# Mutating an antibody Fv against a DUF2007 domain-containing protein

The target, a DUF2007 domain-containing protein from the Terrabacteria group: MARPKTLVAAAEFDDRSQAEEAWALLNDAGIPANVETDPGPLGRRVVSRVFVHRRDLDEAQRVLTPYVTGLG

The starting Fv, numbered sequentially along each chain (H: marks heavy-chain residues, L: light-chain residues, and target residues have no prefix): VH: QVQLPESGPRLVKPSETLSLTCSVSGESITNKHYAWTWIRQHPGKGLEWIGNIYSKGVRIYSPSLKTRLTISIDTSKNQFYLRLNSATAADTAVYYCARILAIKLSPMAILQSMDVWGQGTTVTVSS VL: DIVMTQSPLSLPVTPGEPASISCRSSQSLLESDGNNFLDWYLQKPGQSPQLLIYLASNRFSGVPDRFSGSGSGTYFTLKISRVEAEDVGVYYCMQSIKNPWTFGQGTKVEIK

Modelled complex:
Amino acid sequence: MARPKTLVAAAEFDDRSQAEEAWALLNDAGIPANVETDPGPLGRRVVSRVFVHRRDLDEAQRVLTPYVTGLG
Amino acid sequence: QVQLPESGPRLVKPSETLSLTCSVSGESITNKHYAWTWIRQHPGKGLEWIGNIYSKGVRIYSPSLKTRLTISIDTSKNQFYLRLNSATAADTAVYYCARILAIKLSPMAILQSMDVWGQGTTVTVSS
Amino acid sequence: DIVMTQSPLSLPVTPGEPASISCRSSQSLLESDGNNFLDWYLQKPGQSPQLLIYLASNRFSGVPDRFSGSGSGTYFTLKISRVEAEDVGVYYCMQSIKNPWTFGQGTKVEIK
């Protein structure tokens, strides 16, 4: 099923496990999130994204910043 | 001395993909204290942030561009890349890559300032 | 998006005189730790932008002490105590507290 237009990607990852770690951080902060993995162009590699409601995007990215920078 | 030259085609036809390379010298692209970003400057206008890529490969994109945008990294070449699909005249700009200095300030706050910039490369999207 | 509004947009100056540029944000840039996520960049003619001030008031390495930044929340000021010819260019404020990161429109400083 296609993703609702109100959901936006908070971050993009090469590994699904990274997206799942991000999802866990968002879940612990009370922010609903979904992880989706898509095939890359020509089937070369997949990318994973963590989606949140657009109203939550700001808070989600602030929660994720220590993780994505590696300084958490 | 860290340098960030940008390279790629200067002319792109509408609907084609805009592709740029930032070649990082004098510093490892995998250094955890740095992240990498693309910024563009439209003719006669100000600066627009495009997106970031972090040393672990994580990407955060501007919402206005994210459906057309891919930023990627090749650690073996010490390079990171910009791809912007379905180019239009609105994508005509000078494109800069830059290094983000990242410093932990508190558990929830990380400084992210662009302390080194490339020289910029002009990309024109025109028929 | 946080809108960053600079004033003035054009600032003709006489060398040796002070200059002041303001930047107003549509939302607070103040984080709970007391830091304001506001940078100032200078783009000299024909050059790339360069970082001048980070976290509202900290001079970046190598930036002369005639440059100072101040302000908090939604209103910020960059001051040049005594303008030199090499200070001409376009000054941008930028916020990094919210995605997308956004810049002010720029203030062009030029010699009268």

All structures and binding effects here are computed, not measured.

## H:Y54F

H:Tyr54 in CDR-H2 rests against the target's helical Val68 and Thr69. What happens without its hydroxyl?

Prediction: The mutation is deleterious, so the starting design remains the parent, the best so far. Phenylalanine touches the same residues, and the contacts do not explain the loss.

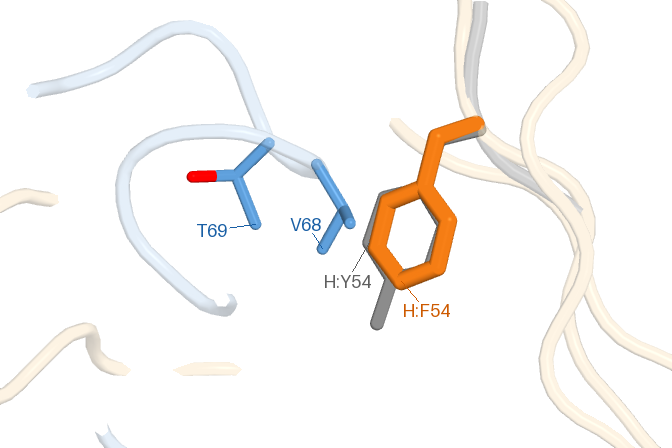
H:Y54F near Val68 and Thr69, with the old side chain gray, the new one orange and target residues blue. Dashes in these pictures mark polar contacts in a single prediction; the text counts only contacts that most of the models share.

## H:Y54L + H:K56R + H:A102N

H:Tyr54 meets Val68 and Thr69, H:Lys56 makes a backbone hydrogen bond to Gln18, and H:Ala102 in CDR-H3 grazes Leu71. How does replacing all three compare with the parent?

Prediction: Affinity is expected to fall sharply, and the parent stays. The mutant cannot be placed reliably on the target, leaving the cause unclear.

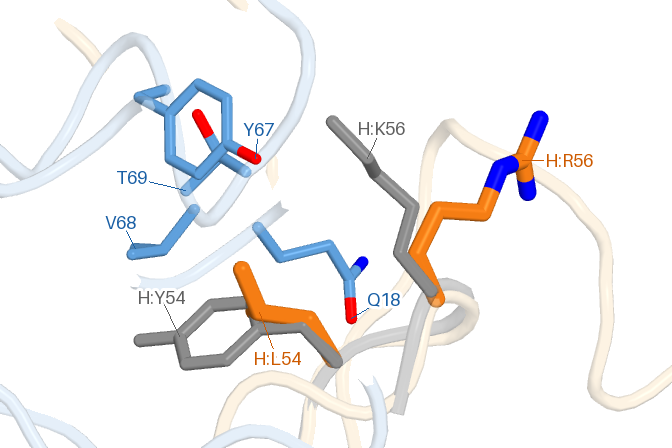
H:K56R and H:Y54L overlaid on the parent's pose, with Gln18, Tyr67, Val68 and Thr69.

## H:V58T + L:N99S

H:Val58 in CDR-H2 sits against Phe13 and Val68, while L:Asn99 in CDR-L3 hydrogen-bonds to Gln61. Do small hydroxyl side chains suit these sites?

Prediction: The pair is deleterious and is dropped. No dependable pose emerges. Threonine may be too polar for its hydrophobic neighbors, or serine too short to reach Gln61.

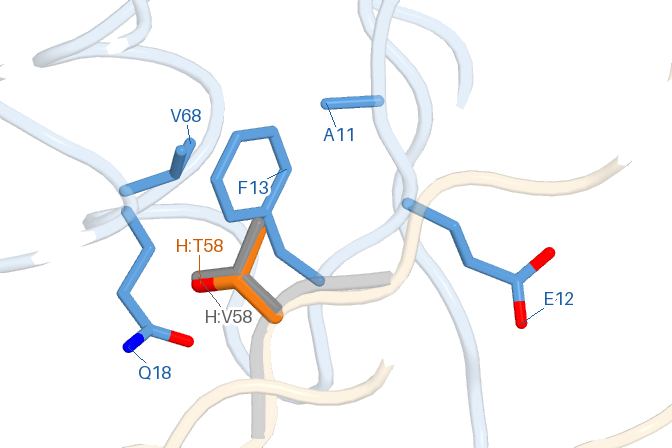
H:V58T with Ala11, Glu12, Phe13, Gln18 and Val68.

## L:K98Y

L:Lys98 in CDR-L3 forms a salt bridge with the helical Asp58. What does an uncharged ring do here?

Prediction: Affinity is expected to rise, and this mutant becomes the parent. Tyrosine lies against Asp58, and L:Asn99 gains a backbone hydrogen bond to that residue. These contacts apparently outweigh the lost salt bridge.

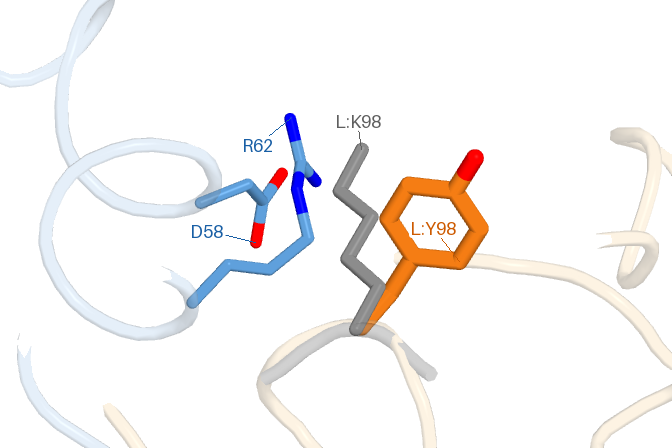
L:K98Y with Asp58 and Arg62.

## H:A102P + H:P107G + L:Y98H

In CDR-H3, H:Ala102 brushes Leu71 and H:Pro107 brushes Pro66; L:Tyr98 contacts Asp58. What comes of relocating the proline and changing the ring?

Prediction: The combination is beneficial, and all three mutations carry forward. H:Pro102 meets Thr69, L:His98 hydrogen-bonds to Asp58, and H:Gly107 has no lasting contact. Either new interaction could help, as could altered loop flexibility.

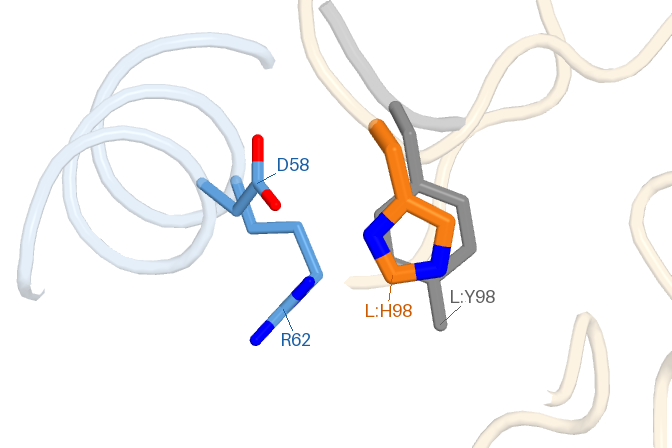
L:Y98H with Asp58 and Arg62.

## H:V58W + H:M108F

H:Val58 touches Phe13 and Val68, and H:Met108 in CDR-H3 touches Val63. How do aromatics fare in their place?

Prediction: They are strongly deleterious, leaving the parent unchanged. Tryptophan adds contacts with Ala11, Gln61 and the Ala10 backbone, but H:Ile60 shifts from Ala11 to Gln61, and phenylalanine only skims Arg62 and Pro66. The added bulk may disturb the fit.

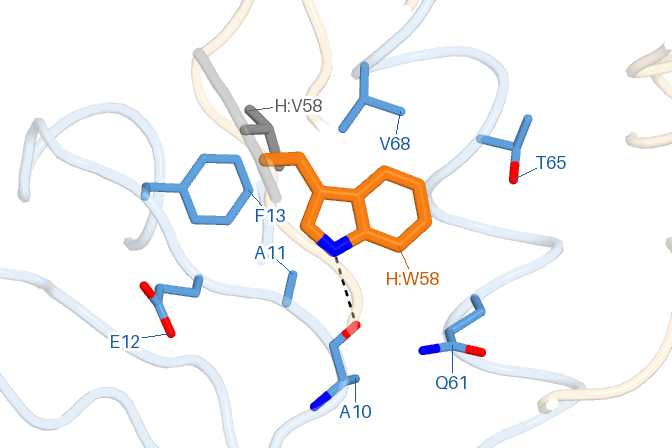
H:V58W with Ala10, Ala11, Glu12, Phe13, Gln61, Thr65 and Val68.

## H:I103L + H:I110L

In CDR-H3, H:Ile103 grazes Leu71, while H:Ile110 nestles against Thr65, Pro66 and Leu71. Does side-chain branching matter?

Prediction: A large drop in affinity is expected, and neither leucine is kept. H:Leu103 still grazes Leu71 and H:Lys104 gains a hydrogen bond to the Gly72 backbone, but H:Leu110 loses Pro66. Isoleucine's shape may fit better there, though the two mutations are not separated.

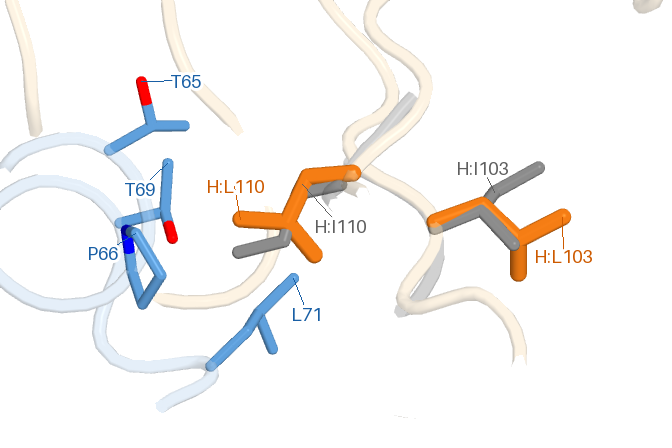
H:I110L and H:I103L with Thr65, Pro66, Thr69 and Leu71.

## H:Y54T + H:I110Y

H:Tyr54 covers Val68 and Thr69, and H:Ile110 covers Thr65, Pro66 and Leu71. What if the first shrinks and the second grows?

Prediction: The mutant is strongly deleterious and is set aside. Its pose is uncertain; disturbing two contacts along one target helix may be the cause.

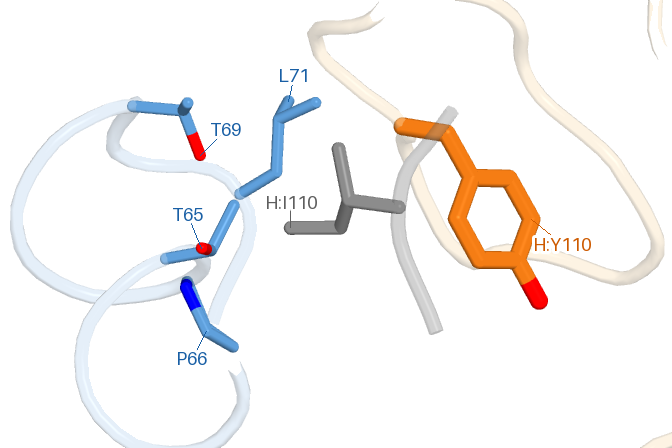
H:I110Y overlaid on the parent's pose, with Thr65, Pro66, Thr69 and Leu71.

## H:Y54L + H:I110K + L:N99D

H:Tyr54 and H:Ile110 hold those same contacts, while L:Asn99 touches Leu57 and hydrogen-bonds to Asp58 and Gln61. What follows from a leucine and two new charges?

Prediction: Affinity is expected to be much lower, so the parent stands. No trustworthy pose results. Lysine could be a poor match for Pro66 and Leu71, and aspartate could repel Asp58.

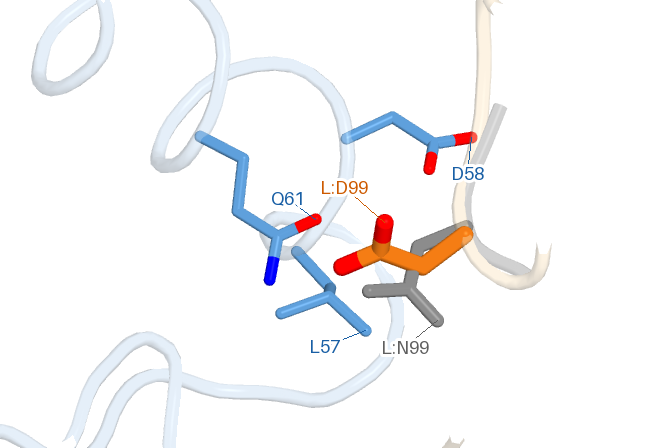
L:N99D overlaid on the parent's pose, with Leu57, Asp58 and Gln61.

## L:I97N + L:H98Y

L:Ile97 in CDR-L3 lightly touches Asp58 and Arg62, and L:His98 hydrogen-bonds to Asp58. How does an amide beside a restored tyrosine compare?

Prediction: Together they are beneficial and give a new parent. L:Asn97 hydrogen-bonds to Arg62 through both backbone and side chain, while L:Tyr98 contacts Asp58 without histidine's hydrogen bond. A polar partner for Arg62 plausibly helps, although neither mutation is tested alone on this parent.

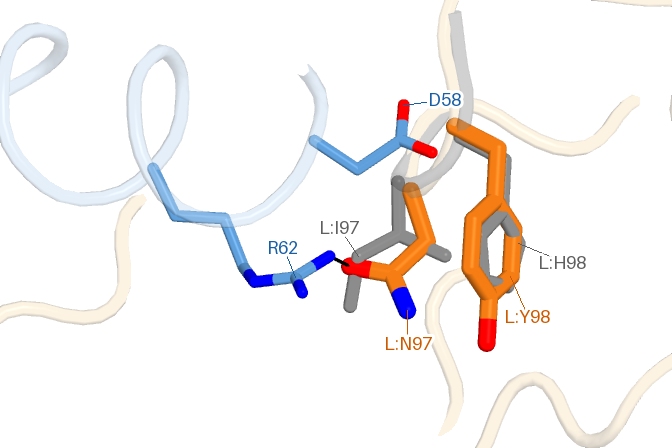
L:H98Y and L:I97N with Asp58 and Arg62.

## H:Y61W + L:N97D + L:Y98L

H:Tyr61 in CDR-H2 hydrogen-bonds to the strand residue Glu12, L:Asn97 bonds to Arg62, and L:Tyr98 lies against Asp58. What do a larger ring, an acid and a leucine bring?

Prediction: The set is strongly deleterious and is discarded. L:Asp97 makes a salt bridge with Arg62, and leucine still touches Asp58. However, tryptophan meets Ala11 and Glu12 without hydrogen bonding, and L:Asn99 loses Leu57 and its backbone bond to Asp58. These losses may outweigh the charge pair.

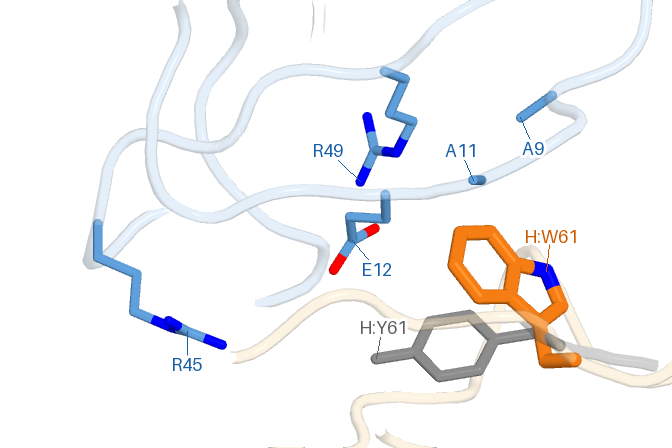
H:Y61W with Ala9, Ala11, Glu12, Arg45 and Arg49.

## H:Y54D + L:Y98Q

H:Tyr54 leans on Val68 and Thr69, and L:Tyr98 on Asp58. Can smaller polar residues take their places?

Prediction: The pair is expected to reduce affinity greatly, and both tyrosines stay. The binding geometry is unresolved, but a charge beside hydrophobic Val68 is a plausible liability.

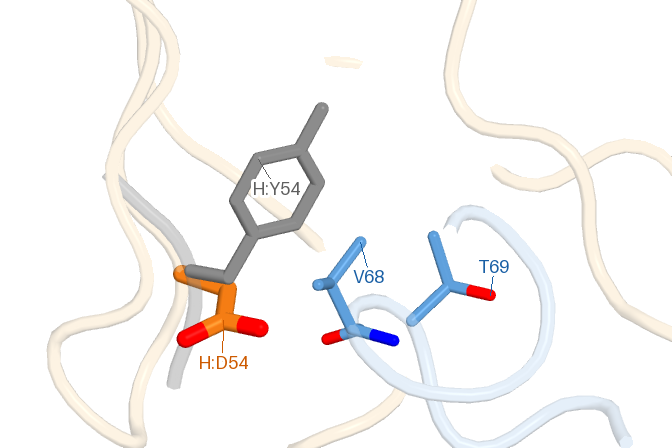
H:Y54D overlaid on the parent's pose, with Val68 and Thr69.

## H:I110Y

H:Ile110 spans Thr65, Pro66 and Leu71. What does tyrosine do here on its own?

Prediction: It is strongly deleterious, so isoleucine remains. Tyrosine keeps all three contacts and H:His33 reaches Leu71, but H:Lys104 loses both its packing and its hydrogen bond with Leu71. The ring probably crowds this neighboring interaction.

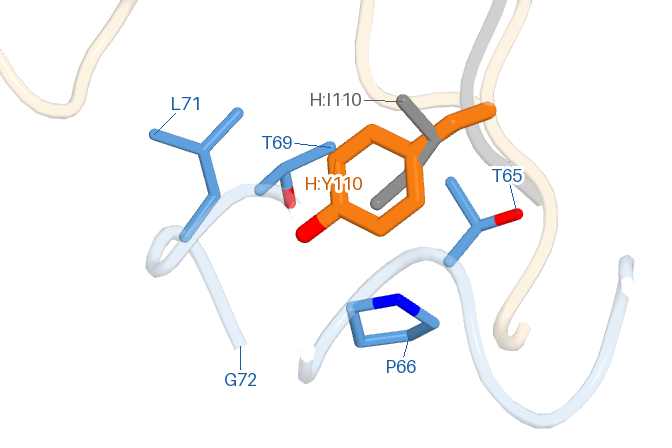
H:I110Y with Thr65, Pro66, Thr69, Leu71 and Gly72.

## H:Y61N + H:K104E + H:Q112Y

H:Tyr61 bonds to Glu12. In CDR-H3, H:Lys104 bonds to the Leu71 backbone and H:Gln112 brushes Thr65 and Thr69. What is the effect of an amide, a charge reversal and a new ring?

Prediction: Much weaker binding is expected, and the parent is retained. Asparagine keeps the Glu12 hydrogen bond without the packing, glutamate makes no stable contact, and tyrosine only brushes Thr65. The pose shifts: H:Leu111 reaches Thr69, but contacts from H:Lys56 to Gln18, H:Pro102 to Thr69 and H:Ile110 to Thr65 disappear. Losing lysine's hold on Leu71 may contribute.

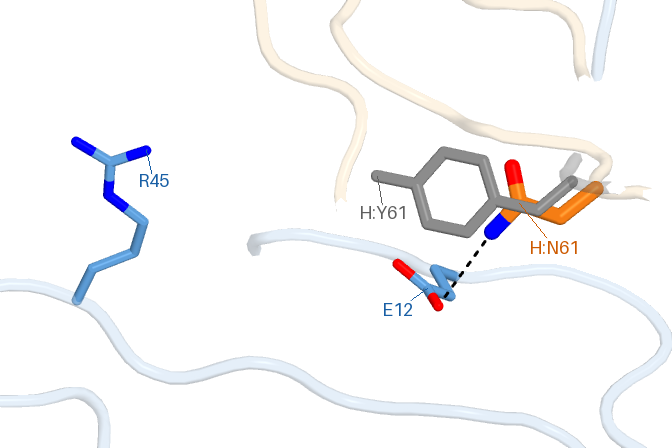
H:Y61N with Glu12 and Arg45.

## H:M108L + H:I110Y

In this parent H:Met108 touches Pro66, as does H:Ile110, which also meets Thr65 and Leu71. How does tyrosine fare with leucine nearby?

Prediction: This mutant is strongly deleterious and is not adopted. Leucine contacts Val63 instead, and H:Lys104 again lets go of Leu71, suggesting the same crowding by tyrosine.

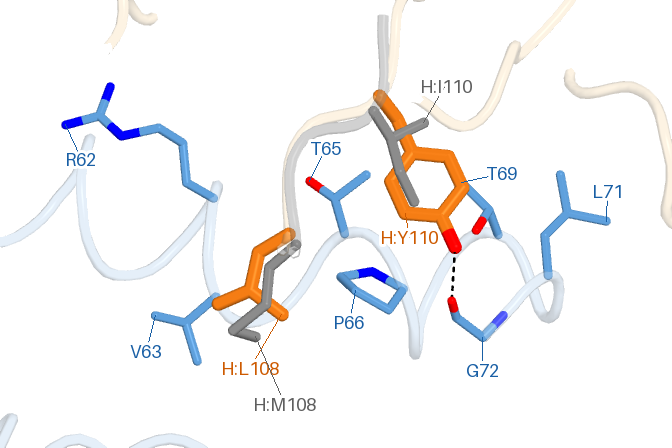
H:I110Y and H:M108L with Arg62, Val63, Thr65, Pro66, Thr69, Leu71 and Gly72.

## H:K56R + L:E31Y + L:Y98R

H:Lys56 hydrogen-bonds to Gln18 and the Tyr67 backbone, L:Glu31 in CDR-L1 forms a salt bridge with Arg62, and L:Tyr98 contacts Asp58. What does rearranging the charges do?

Prediction: It is expected to reduce affinity, so the parent holds. H:Arg56 pairs with Glu21 and L:Arg98 with Asp58. Yet L:Tyr31 touches Arg62 without a salt bridge, and L:Asn99 loses Leu57 and its backbone bond to Asp58. The new charge pairs apparently do not compensate.

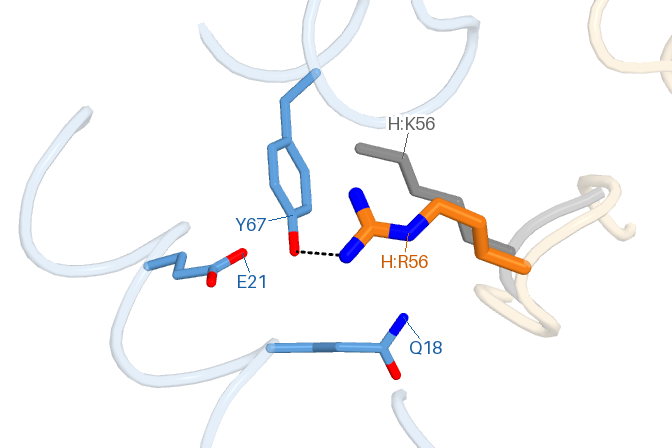
H:K56R with Gln18, Glu21 and Tyr67.

## The final design

The best design carries H:A102P + H:P107G + L:I97N + L:K98Y. It has a confidently modelled interface and is expected to bind far better than the start.

Its sequence: VH: QVQLPESGPRLVKPSETLSLTCSVSGESITNKHYAWTWIRQHPGKGLEWIGNIYSKGVRIYSPSLKTRLTISIDTSKNQFYLRLNSATAADTAVYYCARILPIKLSGMAILQSMDVWGQGTTVTVSS VL: DIVMTQSPLSLPVTPGEPASISCRSSQSLLESDGNNFLDWYLQKPGQSPQLLIYLASNRFSGVPDRFSGSGSGTYFTLKISRVEAEDVGVYYCMQSNYNPWTFGQGTKVEIK

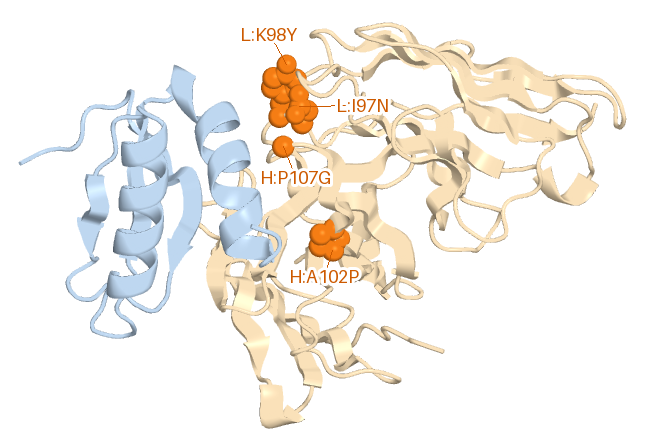
The final complex, with the target pale blue, the binder pale orange and side chains that differ from the start as orange spheres.

## What the predictions favor

Around Thr65, Pro66, Val68, Thr69 and Leu71, the predictions favor a close, largely hydrophobic fit from H:Tyr54, H:Val58, H:Pro102, H:Met108 and H:Ile110, with H:Lys104 bonding to the Leu71 backbone. The preference for tyrosine over phenylalanine at H:54 and isoleucine over tyrosine at H:110 rests on single mutations; most other evidence comes from combinations.

At the target's strand, the favored design keeps H:Ile60 against Ala11, H:Tyr61 bonded to Glu12, and H:Arg59 paired with Glu12 and Asp14. Nearby, H:Lys56 bonds to Gln18 and Tyr67.

Along Asp58, Gln61 and Arg62, the predictions favor an aromatic ring at L:98, flanked by neutral hydrogen-bonding asparagines at L:97 and L:99, with acidic L:Glu31 facing Arg62.

They argue against replacing H:Tyr54, adding bulk at H:110 and possibly H:58, and gaining salt bridges at the cost of the L:Asn99 backbone bond to Asp58.